User: The target is a bacterial stress-response A/B barrel domain-containing protein.

Target sequence: MMKEYIFLFALLLAGHNGFAQKATLAPGAIIHQVFFWLEHPDAMEDKAALKEGLETLNGISEVEMLVLGEPASTMVREVVVSDWDVSEIMFFGSVEDQDIYQNHPLHQAFIKEYGQLWNKVVVFDICVD

Starting minibinder sequence: MTELEKKIEKEVEEFAEEHKNAPPKEGLKAFFEFQDQFDEEEQQLAFSFLKEFAEKNPGLEKAFEFLFI

In silico complex, binder last:
């Protein structure tokens, strides 16, 4: 009885530590990075609307992860591009999954409803080694 | 490909050529207005055909950059 509780407690701690250590992506996975410049950068409601629209893309099953962001307040350096307003970072299992995402009705609906909010967009697609 | 799909593909290509010099936001607005003539399934085809056509024709990508986000 006491031995069983100690084992269970140690398993919970090990699972927690292992879960929090590192995340790795399989080779061939895609990191889809999109940076948006808003038409009206000082309009907080437009920034919030764009983020709300981006969250709807989580309804697409091929999207394995979605992280939204804004420019970090890290050290200013000339190599740091920080004049964008909203970032979208998405993970896909493959190029094929990203193609399904790109043609998905929810993705089209997002562009249709929110596409007037930005005046510039830059995309970096990374194939994981 | 069905006869309907061939018709939509042709209409999309004609749309794309007509709007190839549009600024990105005008290209976006024009396309979704054009797409509204189709039902839901046909709208998906139109989007996919525009994307395929723009991939094959680099001069179209600026007007329709929204396809690649």

All structures and all effects of sequence changes are computed predictions, not measurements.

The first swap is Lys51Tyr, in binder helix 3, where the lysine only grazes target Gln102 and Asn103. Is this variant a gain, a loss or neutral for predicted binding?

Model: A predicted gain. The tyrosine rests against target Gln102 and Asn103 and hydrogen bonds to Asp99, while the backbone of binder Ile69 changes hydrogen-bond partners. The ring probably gives this polar patch a broader, firmer surface than a flexible lysine does. The variant becomes the parent sequence, on which further swaps are made.

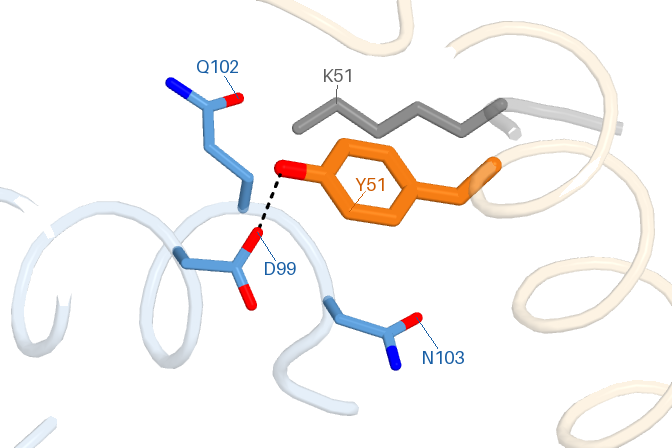
Lys51Tyr beside target Asp99, Gln102 and Asn103, with the old side chain gray, the new one orange and target residues blue. Only one of the repeated predictions is pictured each time, with dashes for its possible hydrogen bonds; the description keeps to bonds found in a majority of the models.

User: Binder Glu65, in a loop, lies against target Val121. Is the Glu65Gln variant predicted to bind more tightly than the parent sequence?

Model: No, about as tightly. The glutamine makes no lasting contact with the target, which suggests that neither the charge nor the contact with Val121 contributes much. The parent sequence keeps Glu65.

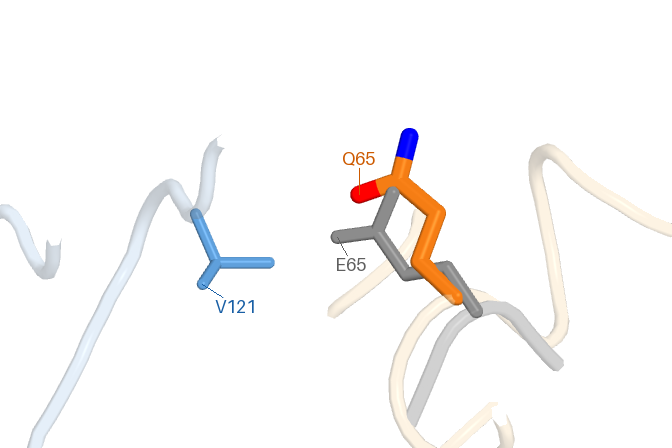
Glu65Gln shown with target Val121.

User: Gln35, in binder helix 2, just brushes target Lys112. How does Gln35Tyr alter the way the binder recognises the target?

Model: Predicted recognition improves greatly. The tyrosine hydrogen bonds to target Gln108 and lies against it. Elsewhere, binder Phe47 gains contact with target Asn103, and binder Phe66 shifts from target Ile111 to Trp118. A rigid ring with a polar tip seems well suited to reaching the Gln108 amide, though the other adjustments may help too. Tyr35 is carried forward.

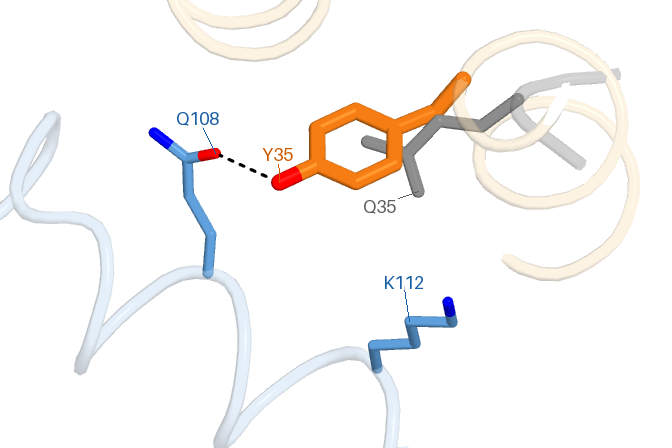
Gln35Tyr shown with target Gln108 and Lys112.

User: Phe47Trp and Ser48Asn come together in binder helix 3. The phenylalanine sits against target Asn103 and Gln108, and the serine hardly reaches Asn103. Where does this variant stand relative to the parent sequence?

Model: Ahead in predicted binding. The tryptophan covers target Asn103, Gln108 and Ile111, and hydrogen bonds to Asn103 and the backbone of Gln102. Binder Gln44 also gains a bond to the backbone of target Asn103, while binder Asn48 stays marginal. Tryptophan's larger ring and NH donor make it the likelier contributor, but this pairing cannot separate the two swaps. Both join the parent sequence.

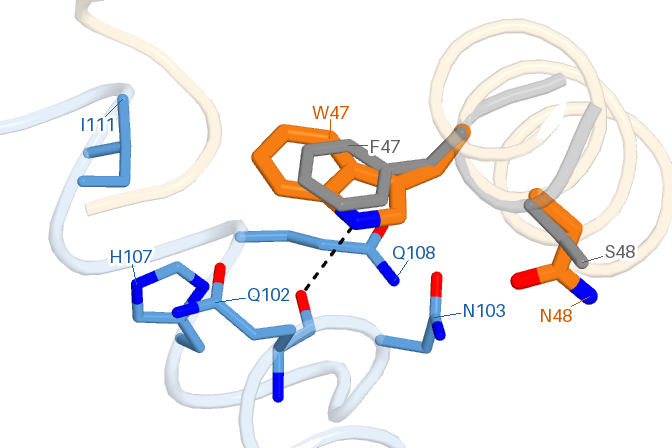
Phe47Trp and Ser48Asn with target Gln102, Asn103, His107, Gln108 and Ile111.

User: The next variant combines Lys7Arg and Tyr35Leu. Binder Lys7, in helix 1, has no stable target contact, and Tyr35 hydrogen bonds to target Gln108. Gain, loss or neutral?

Model: A large loss in predicted binding. Neither new residue holds a contact with the target, and the salt bridge from binder Asp36 to target Lys112 disappears. Leucine is shorter than tyrosine and has no hydroxyl to offer Gln108, so position 35 is the probable cause, although Lys7Arg is not ruled out. Neither swap is kept.

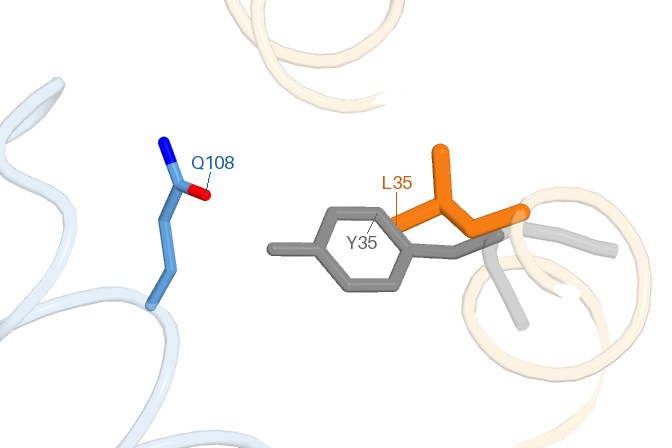
Tyr35Leu shown with target Gln108.

User: Take His19Asn with Asn48Asp. Binder His19, in helix 1, does not engage the target, and Asn48 only skims target Asn103. Is this variant expected to bind more tightly than the parent sequence?

Model: No, just about as tightly. Binder Asn19 finds no partner, and Asp48 skims target Asn103 as before. Position 48 seems peripheral enough to accept a negative charge. The parent sequence stands.

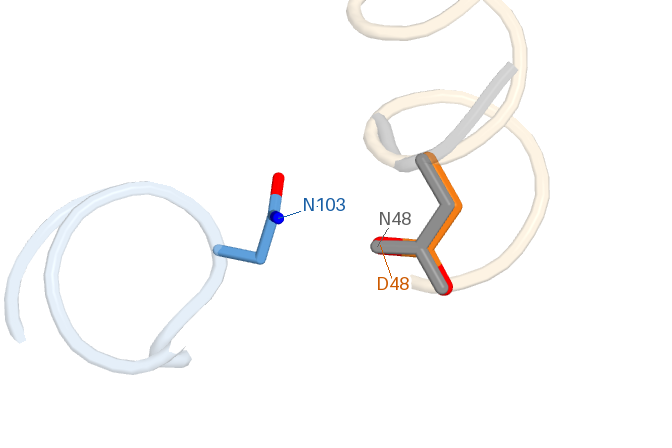
Asn48Asp shown with target Asn103.

User: Phe68, in the binder's terminal loop, makes glancing contact with target Gln102. How does Phe68Tyr affect recognition?

Model: Predicted recognition is essentially unchanged. The tyrosine lightly touches target His32, Gln102 and Val123, and binder Phe66 moves from target Trp118, Asn119 and Lys120 to Ile111. The added hydroxyl finds no hydrogen-bond partner on the target, which may be why it brings no benefit. Phe68 stays.

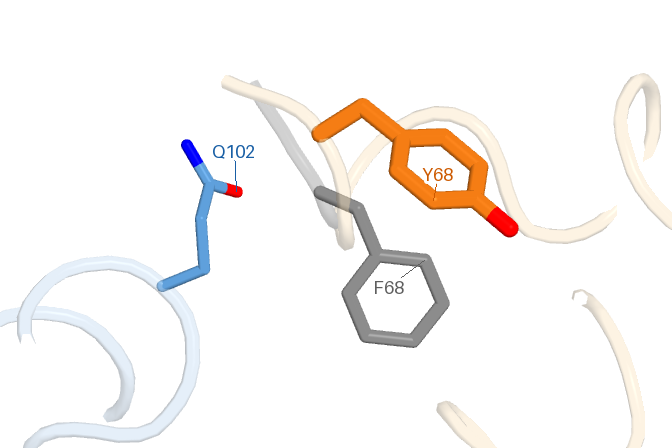
Phe68Tyr shown with target Gln102.

User: Now consider Phe32Ile with Gln43Ser. Phe32, in binder helix 2, presses on target Ile111 and Lys112, while Gln43, in helix 3, grazes target Gln108. Where does the variant stand against the parent sequence?

Model: Behind it in predicted binding. The isoleucine keeps target Lys112 but loses Ile111, and the serine remains marginal. Binder Glu55 also comes close to the like-charged target Asp99. A smaller, branched side chain plausibly cannot span Ile111 and Lys112 as the ring does, though either swap could contribute. Both are dropped.

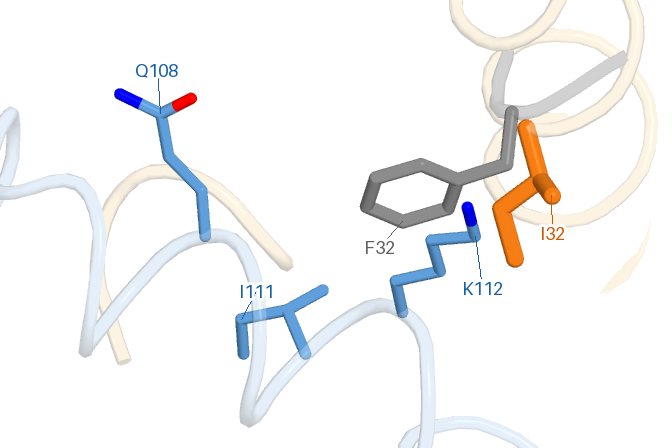
Phe32Ile shown with target Gln108, Ile111 and Lys112.

User: The binder's C-terminal Ile69 nestles among target Phe36, Ile111, Trp118, Val121 and Val123, and its backbone hydrogen bonds to Gln102 and His107. Label Ile69Pro as a gain, a loss or neutral for binding.

Model: Neutral, by prediction. Proline retains target Phe36, Ile111 and Val121, and its backbone bonds to His32 and Gln102. Its nonpolar ring apparently covers enough of this hydrophobic patch, even without reaching Trp118 or Val123. The parent sequence retains Ile69.

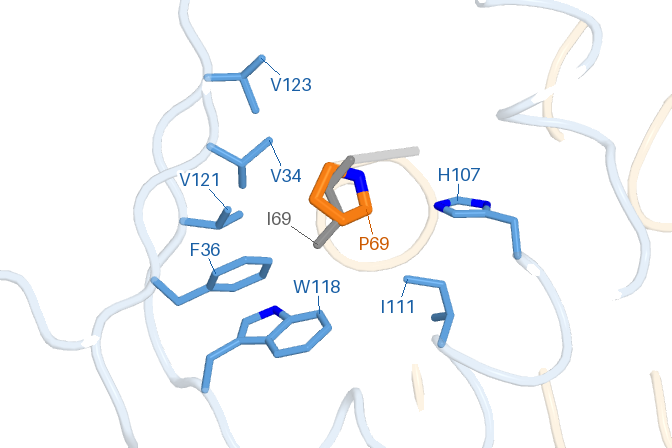
Ile69Pro with target Val34, Phe36, His107, Ile111, Trp118, Val121 and Val123.

User: Suppose Ile69Pro comes with Asn48Ser, replacing that same isoleucine and the asparagine at the fringe of target Asn103. Is modelled binding tighter than for the parent sequence?

Model: No, it is much the same. The serine hydrogen bonds to target Asn103, while the proline meets target Phe36 and Ile111 and again bonds through its backbone to His32 and Gln102. The serine's new bond may simply replace one with water, for little net benefit. Neither swap is adopted.

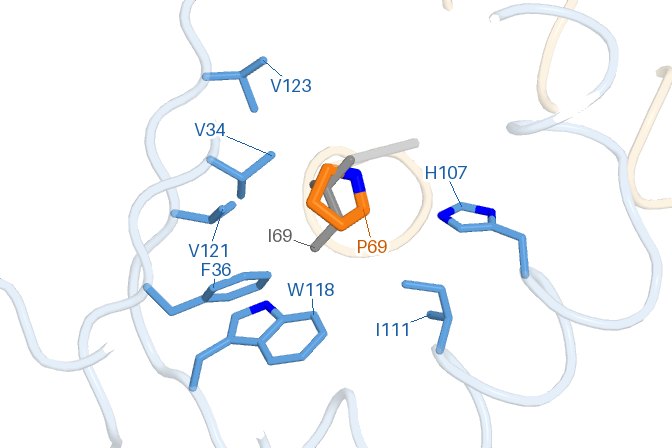
Ile69Pro in the paired variant, with target residues including Phe36, Ile111 and Trp118.

User: Binder Trp47 lies across target Asn103, Gln108 and Ile111, bonding to Asn103 and the Gln102 backbone. What does Trp47Asn do to recognition?

Model: Predicted recognition worsens sharply. The asparagine hydrogen bonds to target Asn103 and Gln108, but rests only against Gln108. Binder Tyr35 and Gln44 both lose their bonds to that glutamine, and binder Tyr51 comes away from target Asn103. Hydrogen bonding alone seems unable to replace a large ring that fills the space and supports its neighbours' contacts. Trp47 remains.

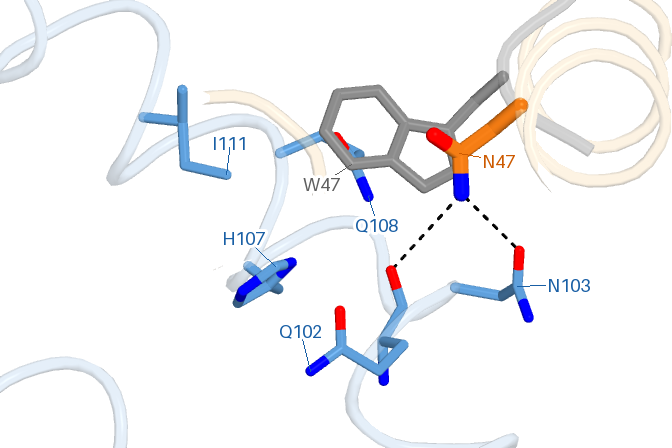
Trp47Asn with target Gln102, Asn103, His107, Gln108 and Ile111.

User: Ile69Leu changes the binder residue seated in the hydrophobic patch around target Phe36 and Trp118. Where does this variant fall relative to the parent sequence?

Model: Level with it in predicted binding. Leucine contacts target Phe36, Ile111, Trp118 and Val121 and preserves the backbone bonds, giving up only Val123. Together with the proline variants, this suggests that the patch accepts several nonpolar shapes. The swap is not carried forward.

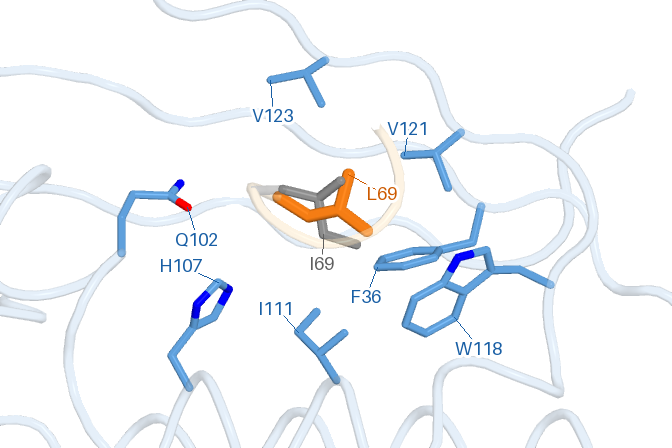
Ile69Leu with target Phe36, Gln102, His107, Ile111, Trp118, Val121 and Val123.

User: Lys25Met and Phe32Ala both lie in binder helix 2. The lysine forms a salt bridge with target Glu39, bonds to the backbones of Gln116 and Trp118, and leans on Gln116 and Asn119. The phenylalanine covers target Ile111 and Lys112. Is the pair a gain, a loss or neutral?

Model: A loss in predicted binding. Methionine keeps only the contact with target Gln116, and alanine scarcely reaches target Lys112. Either the missing polar bonds or the missing ring could be responsible, although the result echoes the earlier variant lacking binder Phe32. The parent sequence is unchanged.

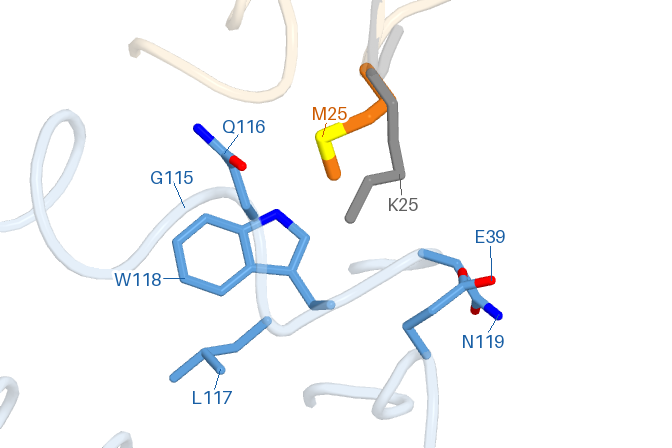
Lys25Met with target Glu39 and the stretch from Gly115 to Asn119.

User: Lys25Leu alone replaces that lysine, with its links to target Glu39, Gln116, Trp118 and Asn119. Is this variant predicted to bind more tightly than the parent sequence?

Model: No, about equally tightly. Leucine only leans on target Gln116, which binder Lys29 now contacts too. The lysine's polar bonds therefore look dispensable, perhaps because water competes for them. By inference, Phe32Ala is the likelier cause of the preceding loss, although leucine is not an exact stand-in for methionine. Lys25 stays.

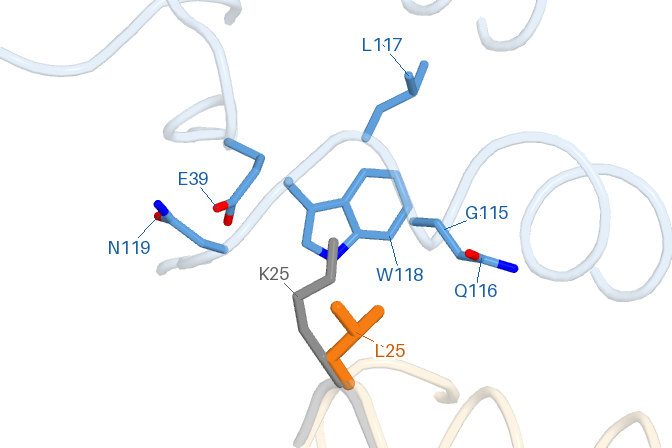
Lys25Leu with target residues including Glu39, Gln116, Trp118 and Asn119.

User: Lys29, in binder helix 2, has only faint contact with target Gln116 in the parent sequence. How does Lys29Tyr change recognition?

Model: Modelled recognition stays about the same. The tyrosine settles against target Gln116, while binder Lys25 no longer rests on that residue and loses its salt bridge to target Glu39. The ring may merely trade one set of contacts for another. It is not kept.

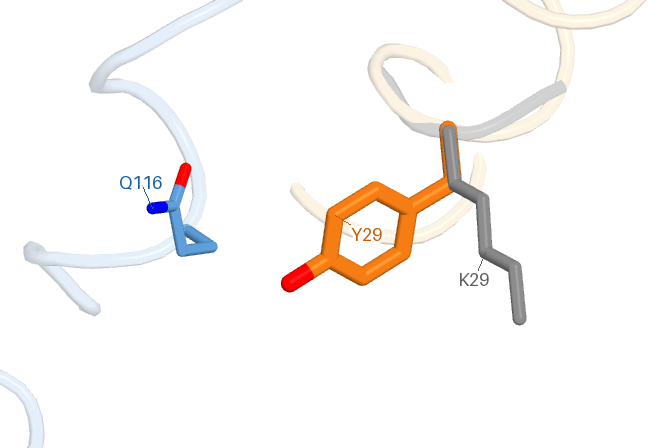
Lys29Tyr shown with target Gln116.

User: Trp47Ala replaces the binder tryptophan that meets target Gln102, Asn103, Gln108 and Ile111. Where does this variant stand compared with the parent sequence?

Model: Far behind in predicted binding. Alanine touches only target Gln108. As with asparagine here, binder Tyr35 and Gln44 lose their bonds to Gln108, and binder Tyr51 loses target Asn103. A small polar residue and a small nonpolar one fare alike, which points to the ring's bulk as the important feature. The parent sequence keeps Trp47.

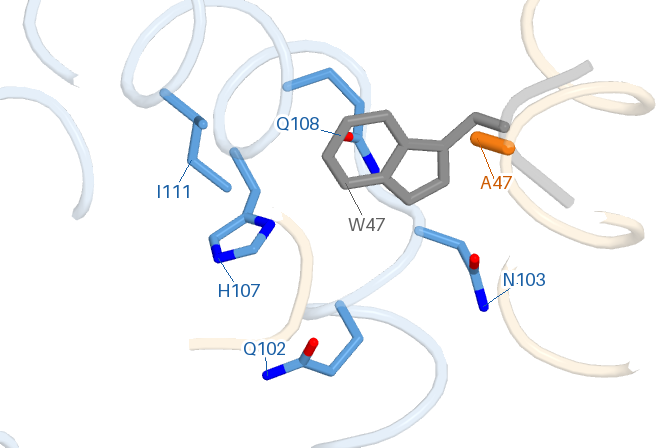
Trp47Ala with target Gln102, Asn103, His107, Gln108 and Ile111.

User: Binder Lys25 pairs with target Glu39 and bonds to the Gln116 and Trp118 backbones. Is Lys25Arg a gain, a loss or neutral for binding?

Model: It is predicted to be neutral. Arginine preserves those backbone bonds, adds a bond to the side chain of target Gln116, and touches Glu39 and Asn119 without a salt bridge. Since lysine, leucine and arginine perform similarly, this position seems to depend little on any particular polar bond. The swap is not adopted.

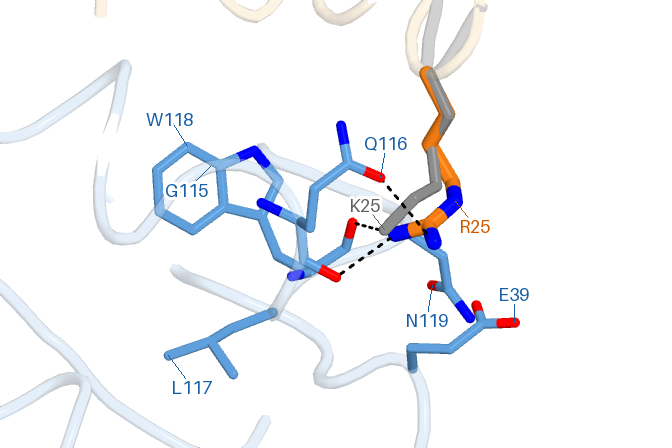
Lys25Arg with target Glu39 and the stretch from Gly115 to Asn119.

User: Which design is best overall?

Model: The one carrying Gln35Tyr, Phe47Trp, Ser48Asn and Lys51Tyr. Its predicted binding is far better than that of the starting design, and its interface is modelled with confidence.

Final sequence: MTELEKKIEKEVEEFAEEHKNAPPKEGLKAFFEFYDQFDEEEQQLAWNFLYEFAEKNPGLEKAFEFLFI

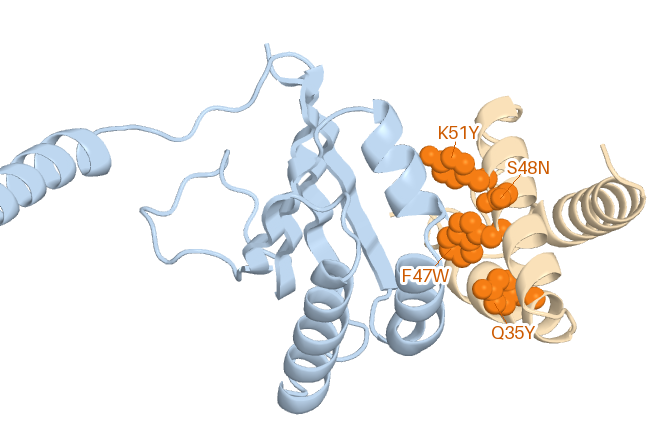
The whole final complex, with the target pale blue, the binder pale orange and side chains that differ from the start as orange spheres.

User: What does this target want from a binder?

Model: The predictions favor large aromatic side chains that can also hydrogen bond, set along the target's helical surface from Asp99 to Lys112. Binder Trp47 is central, spanning target Asn103, Gln108 and Ile111. Binder Tyr35 bonds to target Gln108, and binder Tyr51 links target Asp99, Gln102 and Asn103. A phenylalanine at binder position 32, over target Ile111 and Lys112, also appears favored, though that evidence comes only from paired swaps.

The binder's Phe66 and Ile69 cover the patch around target Trp118 and Val121, and leucine or proline serves about as well at position 69. Binder positions 25, 29, 48, 65 and 68 tolerate substitution, and an extra hydrogen bond or ring contact at such sites need not improve predicted binding. The changes to avoid are a small side chain at position 47 and, probably, removal of the ring at 35 or 32.